# Designing a minibinder for a GNAT family N-acetyltransferase

The target is a GNAT family N-acetyltransferase from Bacillales.

Target sequence: MLIRKAHETEYDEIRRGRIHAYEQYMEQLPEAHWYALKGTLSSGSELHAGAELFIAEAAGDIAGSAVLFPSQKAAYEWETGSLDYPELRMLAVNPLFRNQGVGKSLVLHCIQEAKEAGHSFIGLHTGEFMTDAIGLYERLGFERVPELDFSPLDDGITVKAFRREI

Starting binder sequence: SFEEAKEELFEKLSKNFTEEEKKVFKKLFNSFIKNYEEKKEKFGGVSVATAAKQFYYQLEGFFGLSEKLDPEKMLELAKELLKFLN

Modelled complex:
């Protein structure tokens, strides 16, 4: 299994793969919430925010992907204080490659990239309904940052913030 | 500029989305305003900036917004977008 930056020719396949990987949550979510999540997953926002898109390649296939978004200071001209660090987003594992360490490998790669860029922390946000992903993040040393939680649609569903010292 | 971002988003909201989709966007804009104001009261500027960043990513994703706006301008934009849809 190889972790590498995605090629531009792979971007559409990766976006479709994110949607496919996240379809497991569709029946748990209100229709409006799934619409908003699907829109986010299918967007090209990673290209505009200066983010890096990584894939896990296994046996010639894209087994998973993740996006590492830059810190607010690197992406925007905002003063942000002590909570300014890069964020991992859109972790997706192809259902055919689950339980093979794909998600773990992608997260560890993003941690290493943030460390090599000189950051002391890496963060992420994840839906409270993504319990397997939360378990993975906790095992990898991510901790809760409740002050950064939000509800994207005020529908009782919380997106939970985590960070890890690196 | 703020006005250019606002006019672009108004045009897209008018032309590109169904009434059901616009209902989702009303919830999204209202939820951001609520999150922003709660964080400003409870946690201060750092939490506010993070809320604005999350909203900015959503606007980039749904509408292709390219203008960089500070958190106070993001709040003002959300309020204007909500007025436009009501």
């Amino acid at each position: 299994m190889l972790i590498r930056k995605a090629h531009e020719t792979e971007y559409d396949e990766i976006r479709r793969g994110r949607i496919h990987a996240y379809e497991q949550y569709m029946e748990q979510l209100p229709e409006a919430h799934w619409y908003a999540l699907k829109g986010t997953l299918s967007s090209g926002s990673e290209l505009h925010a200066g983010a890096e898109l990584f894939i896990a390649e296994a046996a010639g296939d894209i087994a998973g992907s993740a996006v590492l978004f830059p810190s607010q200071k690197a992406a925007y001209e905002w003063e942000t204080g002590s909570l300014d660090y890069p964020e991992l987003r859109m972790l997706a594992v192809n259902p055919l490659f689950r339980n093979q360490g794909v998600g773990k490998s992608l997260v560890l790669h993003c941690i290493q990239e943030a460390k090599e860029a000189g950051h002391s922390f890496i963060g992420l946000h994840t839906g409270e309904f993504m319990t397997d992903a939360i378990g993975l993040y906790e095992r990898l040393g991510f901790e809760r940052v409740p002050e950064l939680d939000f509800s994207p649609l005020d529908d009782g569903i919380t997106v939970k913030a985590f960070r890890r010292e690196i | 500029s703020f006005e250019e971002a606002k006019e672009e988003l108004f045009e897209k909201l008018s032309k590109n989305f169904t009434e059901e989709e616009k209902k989702v966007f009303k919830k999204l804009f209202n939820s951001f305003i609520k999150n922003y104001e709660e964080k400003k009261e409870k946690f201060g500027g750092v939490s506010v900036a993070t809320a604005a960043k999350q909203f900015y990513y959503q606007l980039e994703g749904f509408f292709g917004l390219s203008e960089k706006l500070d958190p106070e301008k993001m709040l003002e934009l959300a309020k204007e977008l909500l007025k436009f849809l009501n």

All structures and binding outcomes here are computed predictions, not measurements.

## Binder helices 2 and 3 and the following loop

Q: Does Ser31Asp + Lys68Gly in the binder improve predicted binding?

A: No, it is far worse than the starting design, our reference, and cannot be placed confidently on the target. In the reference, Ser31 hydrogen-bonds to the target backbone at Ser151 and Asp154, while Lys68 bonds to the backbone of target Ala75 and lies against target Tyr76. Aspartate may repel target Asp154, and glycine has no side chain to replace lysine's.

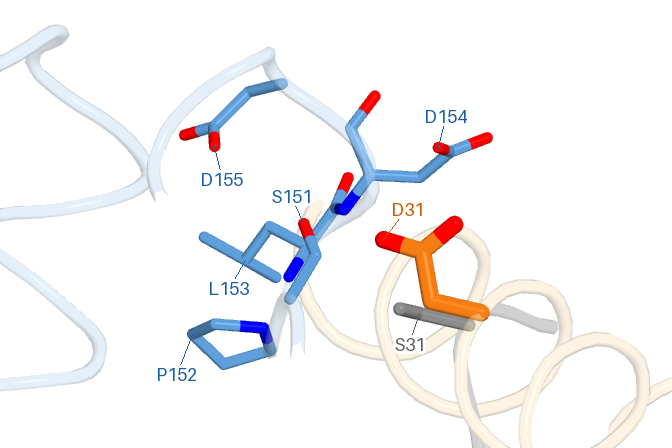
Ser31Asp, with the old side chain gray, the new one orange and target residues Ser151 to Asp155 blue. Dashes in these pictures mark polar contacts in a single prediction; the description keeps to bonds found in a majority of the models.

Q: Does modelled binding survive Lys39Ile + Phe43Tyr + Lys53Ser + Gly61Met intact?

A: No, it weakens sharply, and no reliable complex emerges. The mutant gives up the Lys39 amine, suited to the backbone of target Glu147 and Asp149, and the Lys53 salt bridge to target Glu87. It also adds bulk near target Ser43. No single substitution can be blamed.

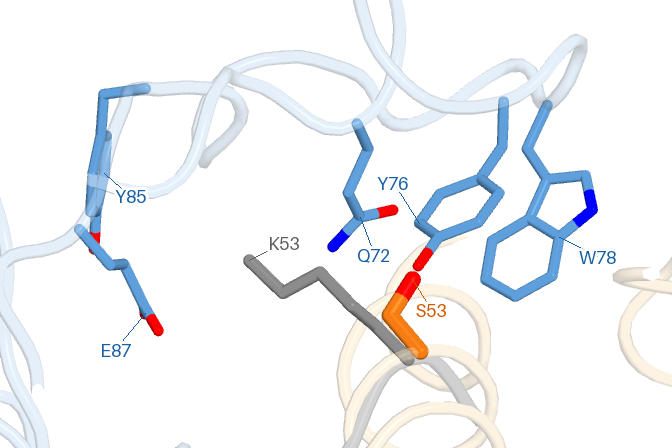
Lys53Ser with target Gln72, Tyr76, Trp78 and Glu87.

Q: What is the expected affinity change for Ala49Phe + Phe62Tyr?

A: A decrease. Phe62 rests on target Tyr35, Ala36 and Gly39; tyrosine bonds to that alanine's backbone but loses the glycine. Phe49, despite its size, only grazes the target. A hydroxyl at position 62 may fit poorly, though its effect is not isolated.

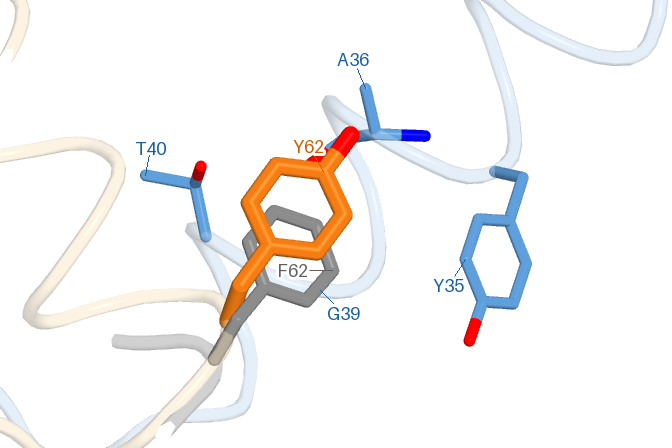
Phe62Tyr with target Tyr35, Ala36, Gly39 and Thr40.

Q: Does Tyr57Met + Pro71Glu improve predicted binding?

A: No, it is roughly neutral, and the reference stays. Met57 keeps target Phe69 and trades target Tyr76 and Arg89 for Thr40, Ser43 and Met90. Glu71 loses proline's contact with target Trp78. Gains and losses may cancel.

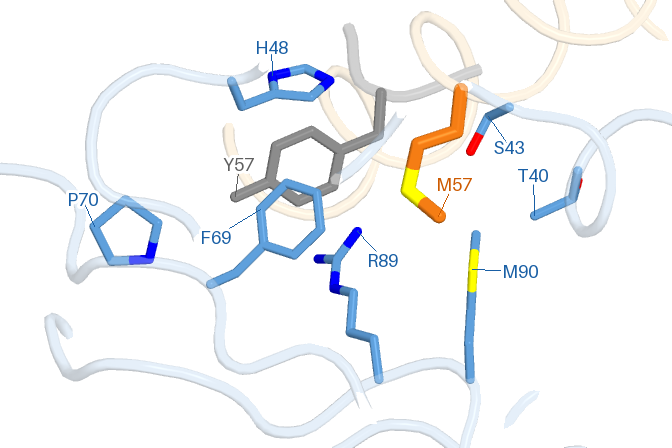
Tyr57Met with target Thr40, Ser43, Phe69 and Met90.

Q: Does computed binding survive Lys27Thr + Ala49Tyr + Gln54Lys + Glu60Arg intact?

A: No, it falls steeply, leaving the binder's placement uncertain. Of the original residues, only Gln54 is well engaged, hydrogen-bonding to target Glu87 and touching target Phe150. A charge there, or a large ring at position 49, could be hard to accommodate.

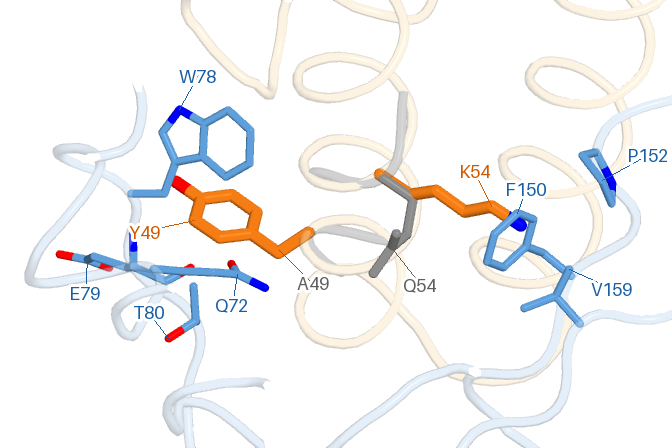
Gln54Lys and Ala49Tyr with target Gln72, Trp78 and Phe150.

Q: What is the expected affinity change for Phe25Val + Phe62Gln?

A: A large decrease, with no dependable bound arrangement. Both phenylalanines lie against target Tyr35 in the reference. Shrinking one and making the other polar probably dismantles a hydrophobic patch.

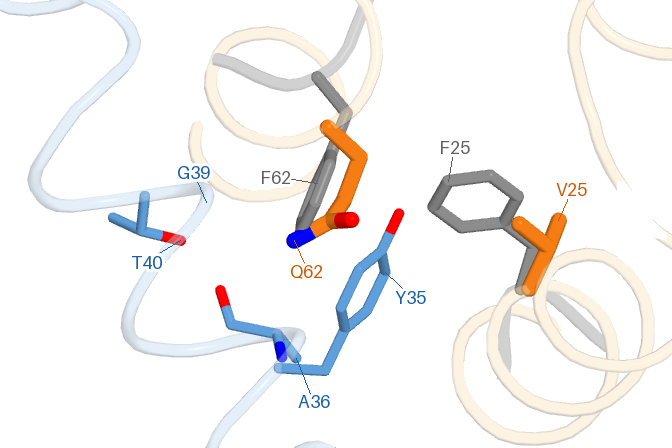
Phe62Gln and Phe25Val with target Tyr35, Ala36 and Gly39.

Q: Does Ala52Leu + Glu60Ala + Phe62Tyr + Asp70Asn improve predicted binding?

A: No, it makes it much worse. Leu52 keeps target Trp78, and Ala60 settles against target Ser45. Tyr62 bonds to the target backbone, but neither it nor Phe25 now packs against target Tyr35. That loss may outweigh the new contacts.

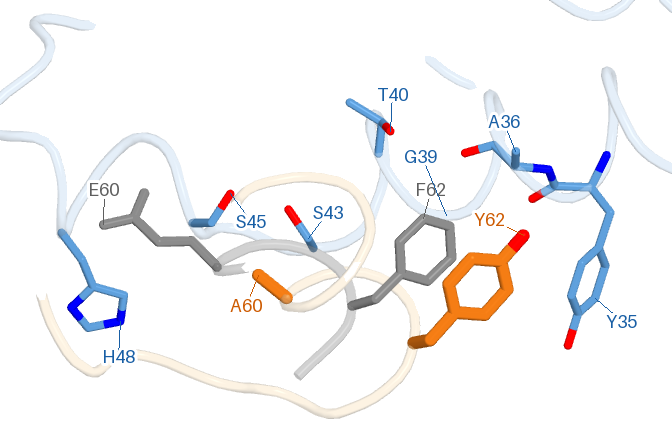
Phe62Tyr and Glu60Ala with target Tyr35, Ala36 and Ser45.

Q: Does modelled binding survive Lys34His + Ala52Trp intact?

A: No, it weakens. Lys34 forms a salt bridge with target Asp154, which the shorter, mostly neutral histidine hardly reaches. Trp52 meets target Trp78, as alanine already does. The missing charge pair is a plausible cause.

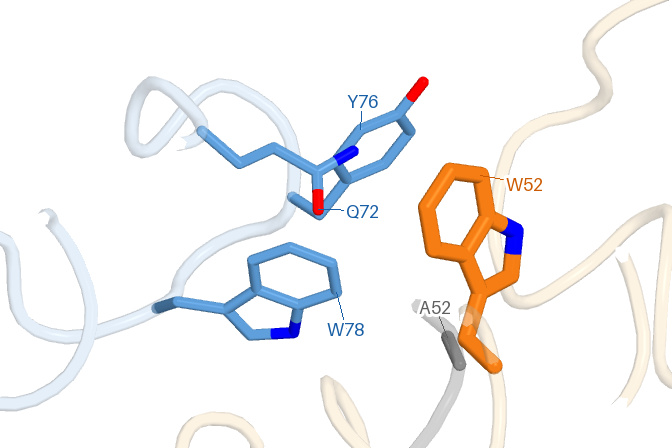
Ala52Trp with target Gln72, Tyr76 and Trp78.

## Around target Leu148 and Glu87

Q: What is the expected affinity change for Thr50Asp + Asp70Asn?

A: A large decrease, and the mutant finds no convincing position. Thr50 sits against target Leu148, whereas Asp70 only brushes target Trp78. Placing a charge beside the nonpolar leucine seems the likelier problem.

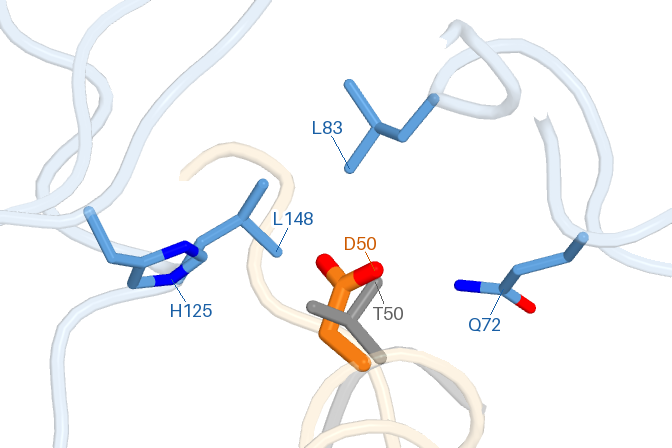
Thr50Asp with target Gln72, Leu83, His125 and Leu148.

Q: Does Phe43Met + Lys53Glu improve computed binding?

A: No, it is far worse. Met43 still touches target Glu147. Position 53 switches its salt bridge from target Glu87 to target Arg89 and loses target Tyr76, while Lys68 loses its backbone bond to target Ala75. An acid near target Glu87 may be unfavorable despite its new partner.

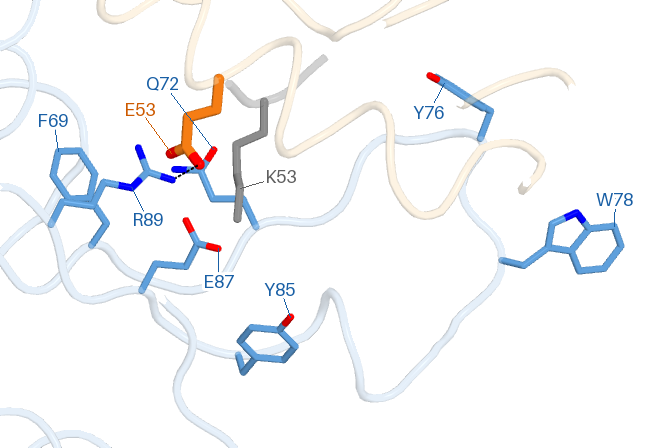
Lys53Glu with target Gln72, Tyr76, Glu87 and Arg89.

Q: Does predicted binding survive Val46Glu + Ser47Ala intact?

A: Yes, and it improves, so this mutant becomes the reference. Val46 touches target Thr80 and Leu83; Glu46 instead reaches target Leu148 and forms a salt bridge with target Arg163. Position 47 stays marginal, which suggests, without proving, that the charge pair helps.

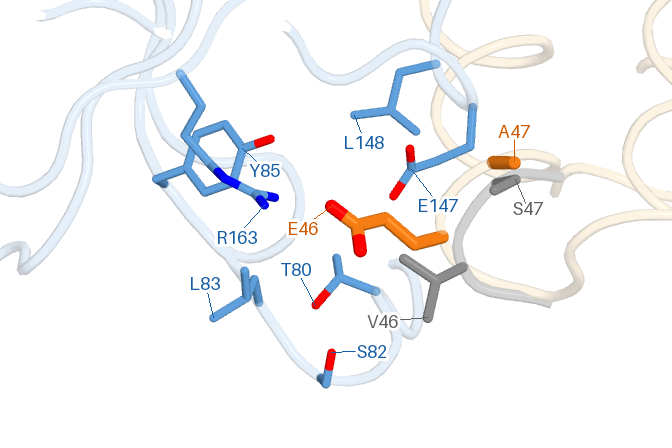
Val46Glu and Ser47Ala with target Thr80, Leu83, Leu148 and Arg163.

Q: What is the expected affinity change for Gln54His + Lys68Ile?

A: None to speak of, and neither substitution is kept. Like glutamine in the current reference, His54 hydrogen-bonds to target His125 and touches target Phe150, so it appears a fair substitute. Ile68 exchanges the bond to target Ala75 for contact with target Tyr76, which binder Tyr56 and Tyr57 lose.

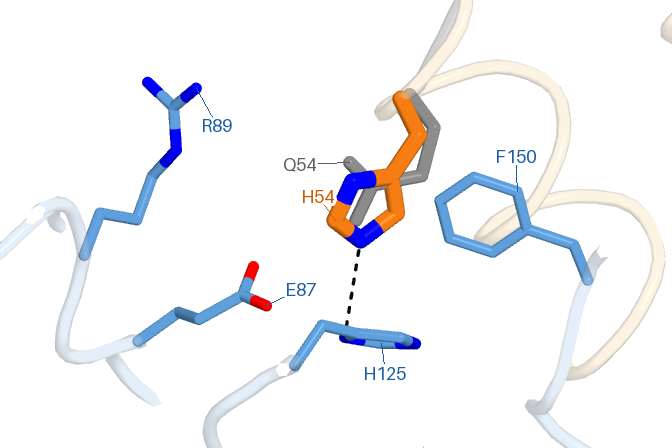
Gln54His with target Glu87, Arg89, His125 and Phe150.

## Around target Tyr76 and Thr40

Q: Does Ser31Gly + Tyr57Ala + Glu60Asp + Phe62Tyr improve modelled binding?

A: No, it makes it worse. Gly31 loses serine's bond to target Asp154, and Ala57 loses target Phe69 and Arg89. Asp60 and Tyr62 bond to target Tyr76 and Thr40 respectively, but the aromatic packing on target Tyr35 disappears. The whole binder shifts, obscuring individual effects.

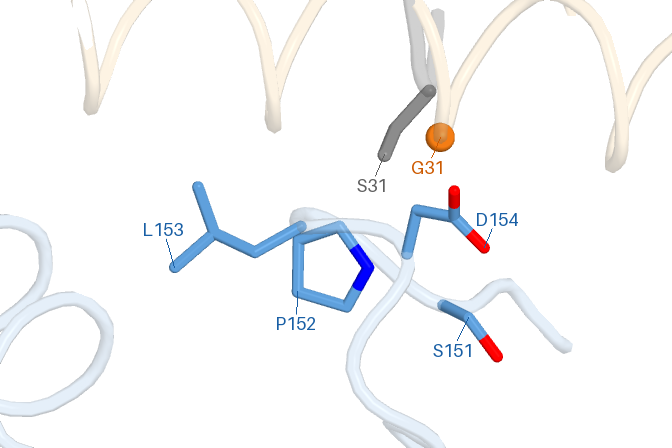
Ser31Gly with target Ser151 to Asp154.

Q: Does predicted binding survive Lys53Ser + Gly61Ala intact?

A: Yes, and it improves; both substitutions join the reference. Ser53 gives up the salt bridge to target Glu87 but stays against target Tyr76 and Trp78, bonding to the tyrosine through its backbone. Ala61 meets target Thr40, and its backbone bonds to target Ser45. Tyr57 gains those same neighbors, so a closer fit may compensate for Glu46 losing target Arg163. Lys53Ser also appears in a much poorer mutant above, so a group's outcome need not apply to each member.

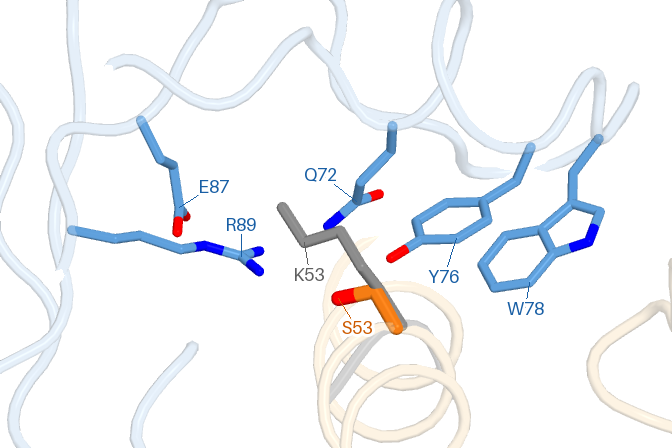
Lys53Ser with target Tyr76, Trp78, Glu87 and Arg89.

## The target stretch from Glu147 to Asp154

Q: What is the expected affinity change for Lys27Leu + Leu28Met + Ala51Val + Tyr56His?

A: An increase, making this the new reference. Where lysine only skims the surface, Leu27 nestles against target Leu153 and Asp154, with a backbone-to-backbone hydrogen bond to the latter. Val51 reaches target Phe150, and His56 adds a bond to target Tyr76, though Met28 loosens from target Leu153. Binder Asn30 and Gln58 gain bonds to target Asp154 and Pro152. Fuller coverage of this loop probably helps, but the credit belongs to the group.

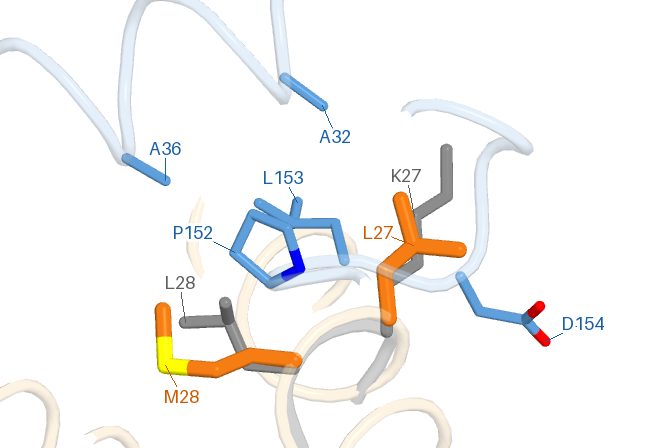
Lys27Leu and Leu28Met with target Pro152, Leu153 and Asp154.

Q: Does Leu27Trp + Phe43His + His56Met + Pro71Val improve computed binding?

A: No, it makes it worse. Trp27 leaves the loop for target Ala32, and Met56 loses the hydrogen bond to target Tyr76. His43 and Val71 keep their predecessors' partners. Binder Asn35, Thr50 and Gln58 also lose contacts, suggesting a looser hold on this stretch.

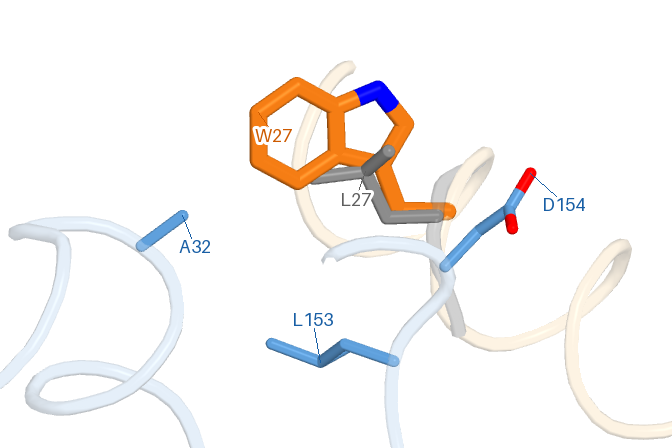
Leu27Trp with target Ala32, Leu153 and Asp154.

Q: Does predicted binding survive Lys39Arg + Phe62Leu intact?

A: No, it weakens greatly. Arg39 preserves the backbone bonds to target Glu147 and Asp149. Leu62 retains target Gly39 but loses target Tyr35 and Ala36, so hydrophobicity alone seems unable to replace phenylalanine's broad, flat ring.

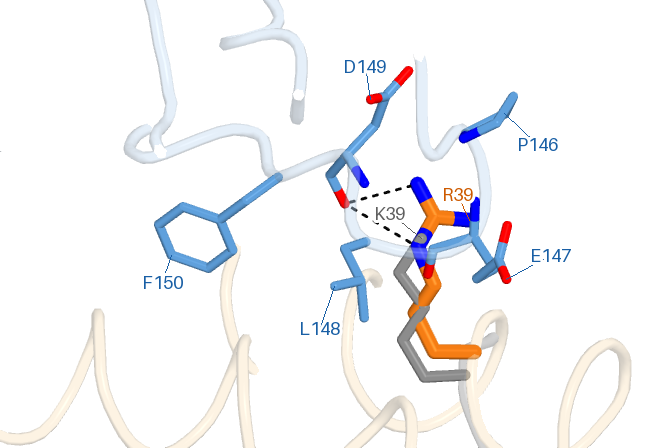
Lys39Arg with target Pro146 to Phe150.

## The whole interface

The best design carries Lys27Leu + Leu28Met + Val46Glu + Ser47Ala + Ala51Val + Lys53Ser + Tyr56His + Gly61Ala and is predicted to bind far better than the start.

Final binder sequence: SFEEAKEELFEKLSKNFTEEEKKVFKLMFNSFIKNYEEKKEKFGGEAVATVASQFHYQLEAFFGLSEKLDPEKMLELAKELLKFLN

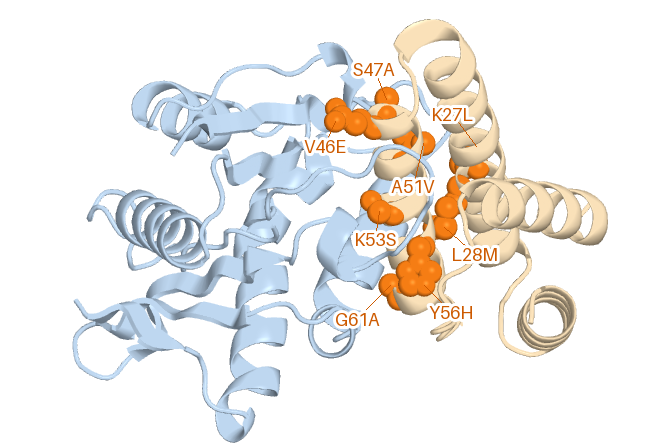
The final complex, with the target pale blue, the binder pale orange and side chains that differ from the start as orange spheres.

The predictions favor phenylalanines at binder positions 25 and 62, against target Tyr35. Along the target's Glu147 to Asp154 stretch, they favor nonpolar Leu27 and Val51, hydrogen-bonding Ser31, uncharged Thr50, and positive Lys34 and Lys39. Around target Tyr76 and Trp78, they favor small residues at binder positions 49, 52 and 53, with a hydrogen-bonding histidine at 56. Binder Ala61 suits the space beside target Thr40.

They argue against replacing binder Phe62 with tyrosine, glutamine or leucine, against acids at 31, 50 or 53, and against large rings at 27, 49 or 52. Every mutant combines substitutions, so each of these preferences remains an inference.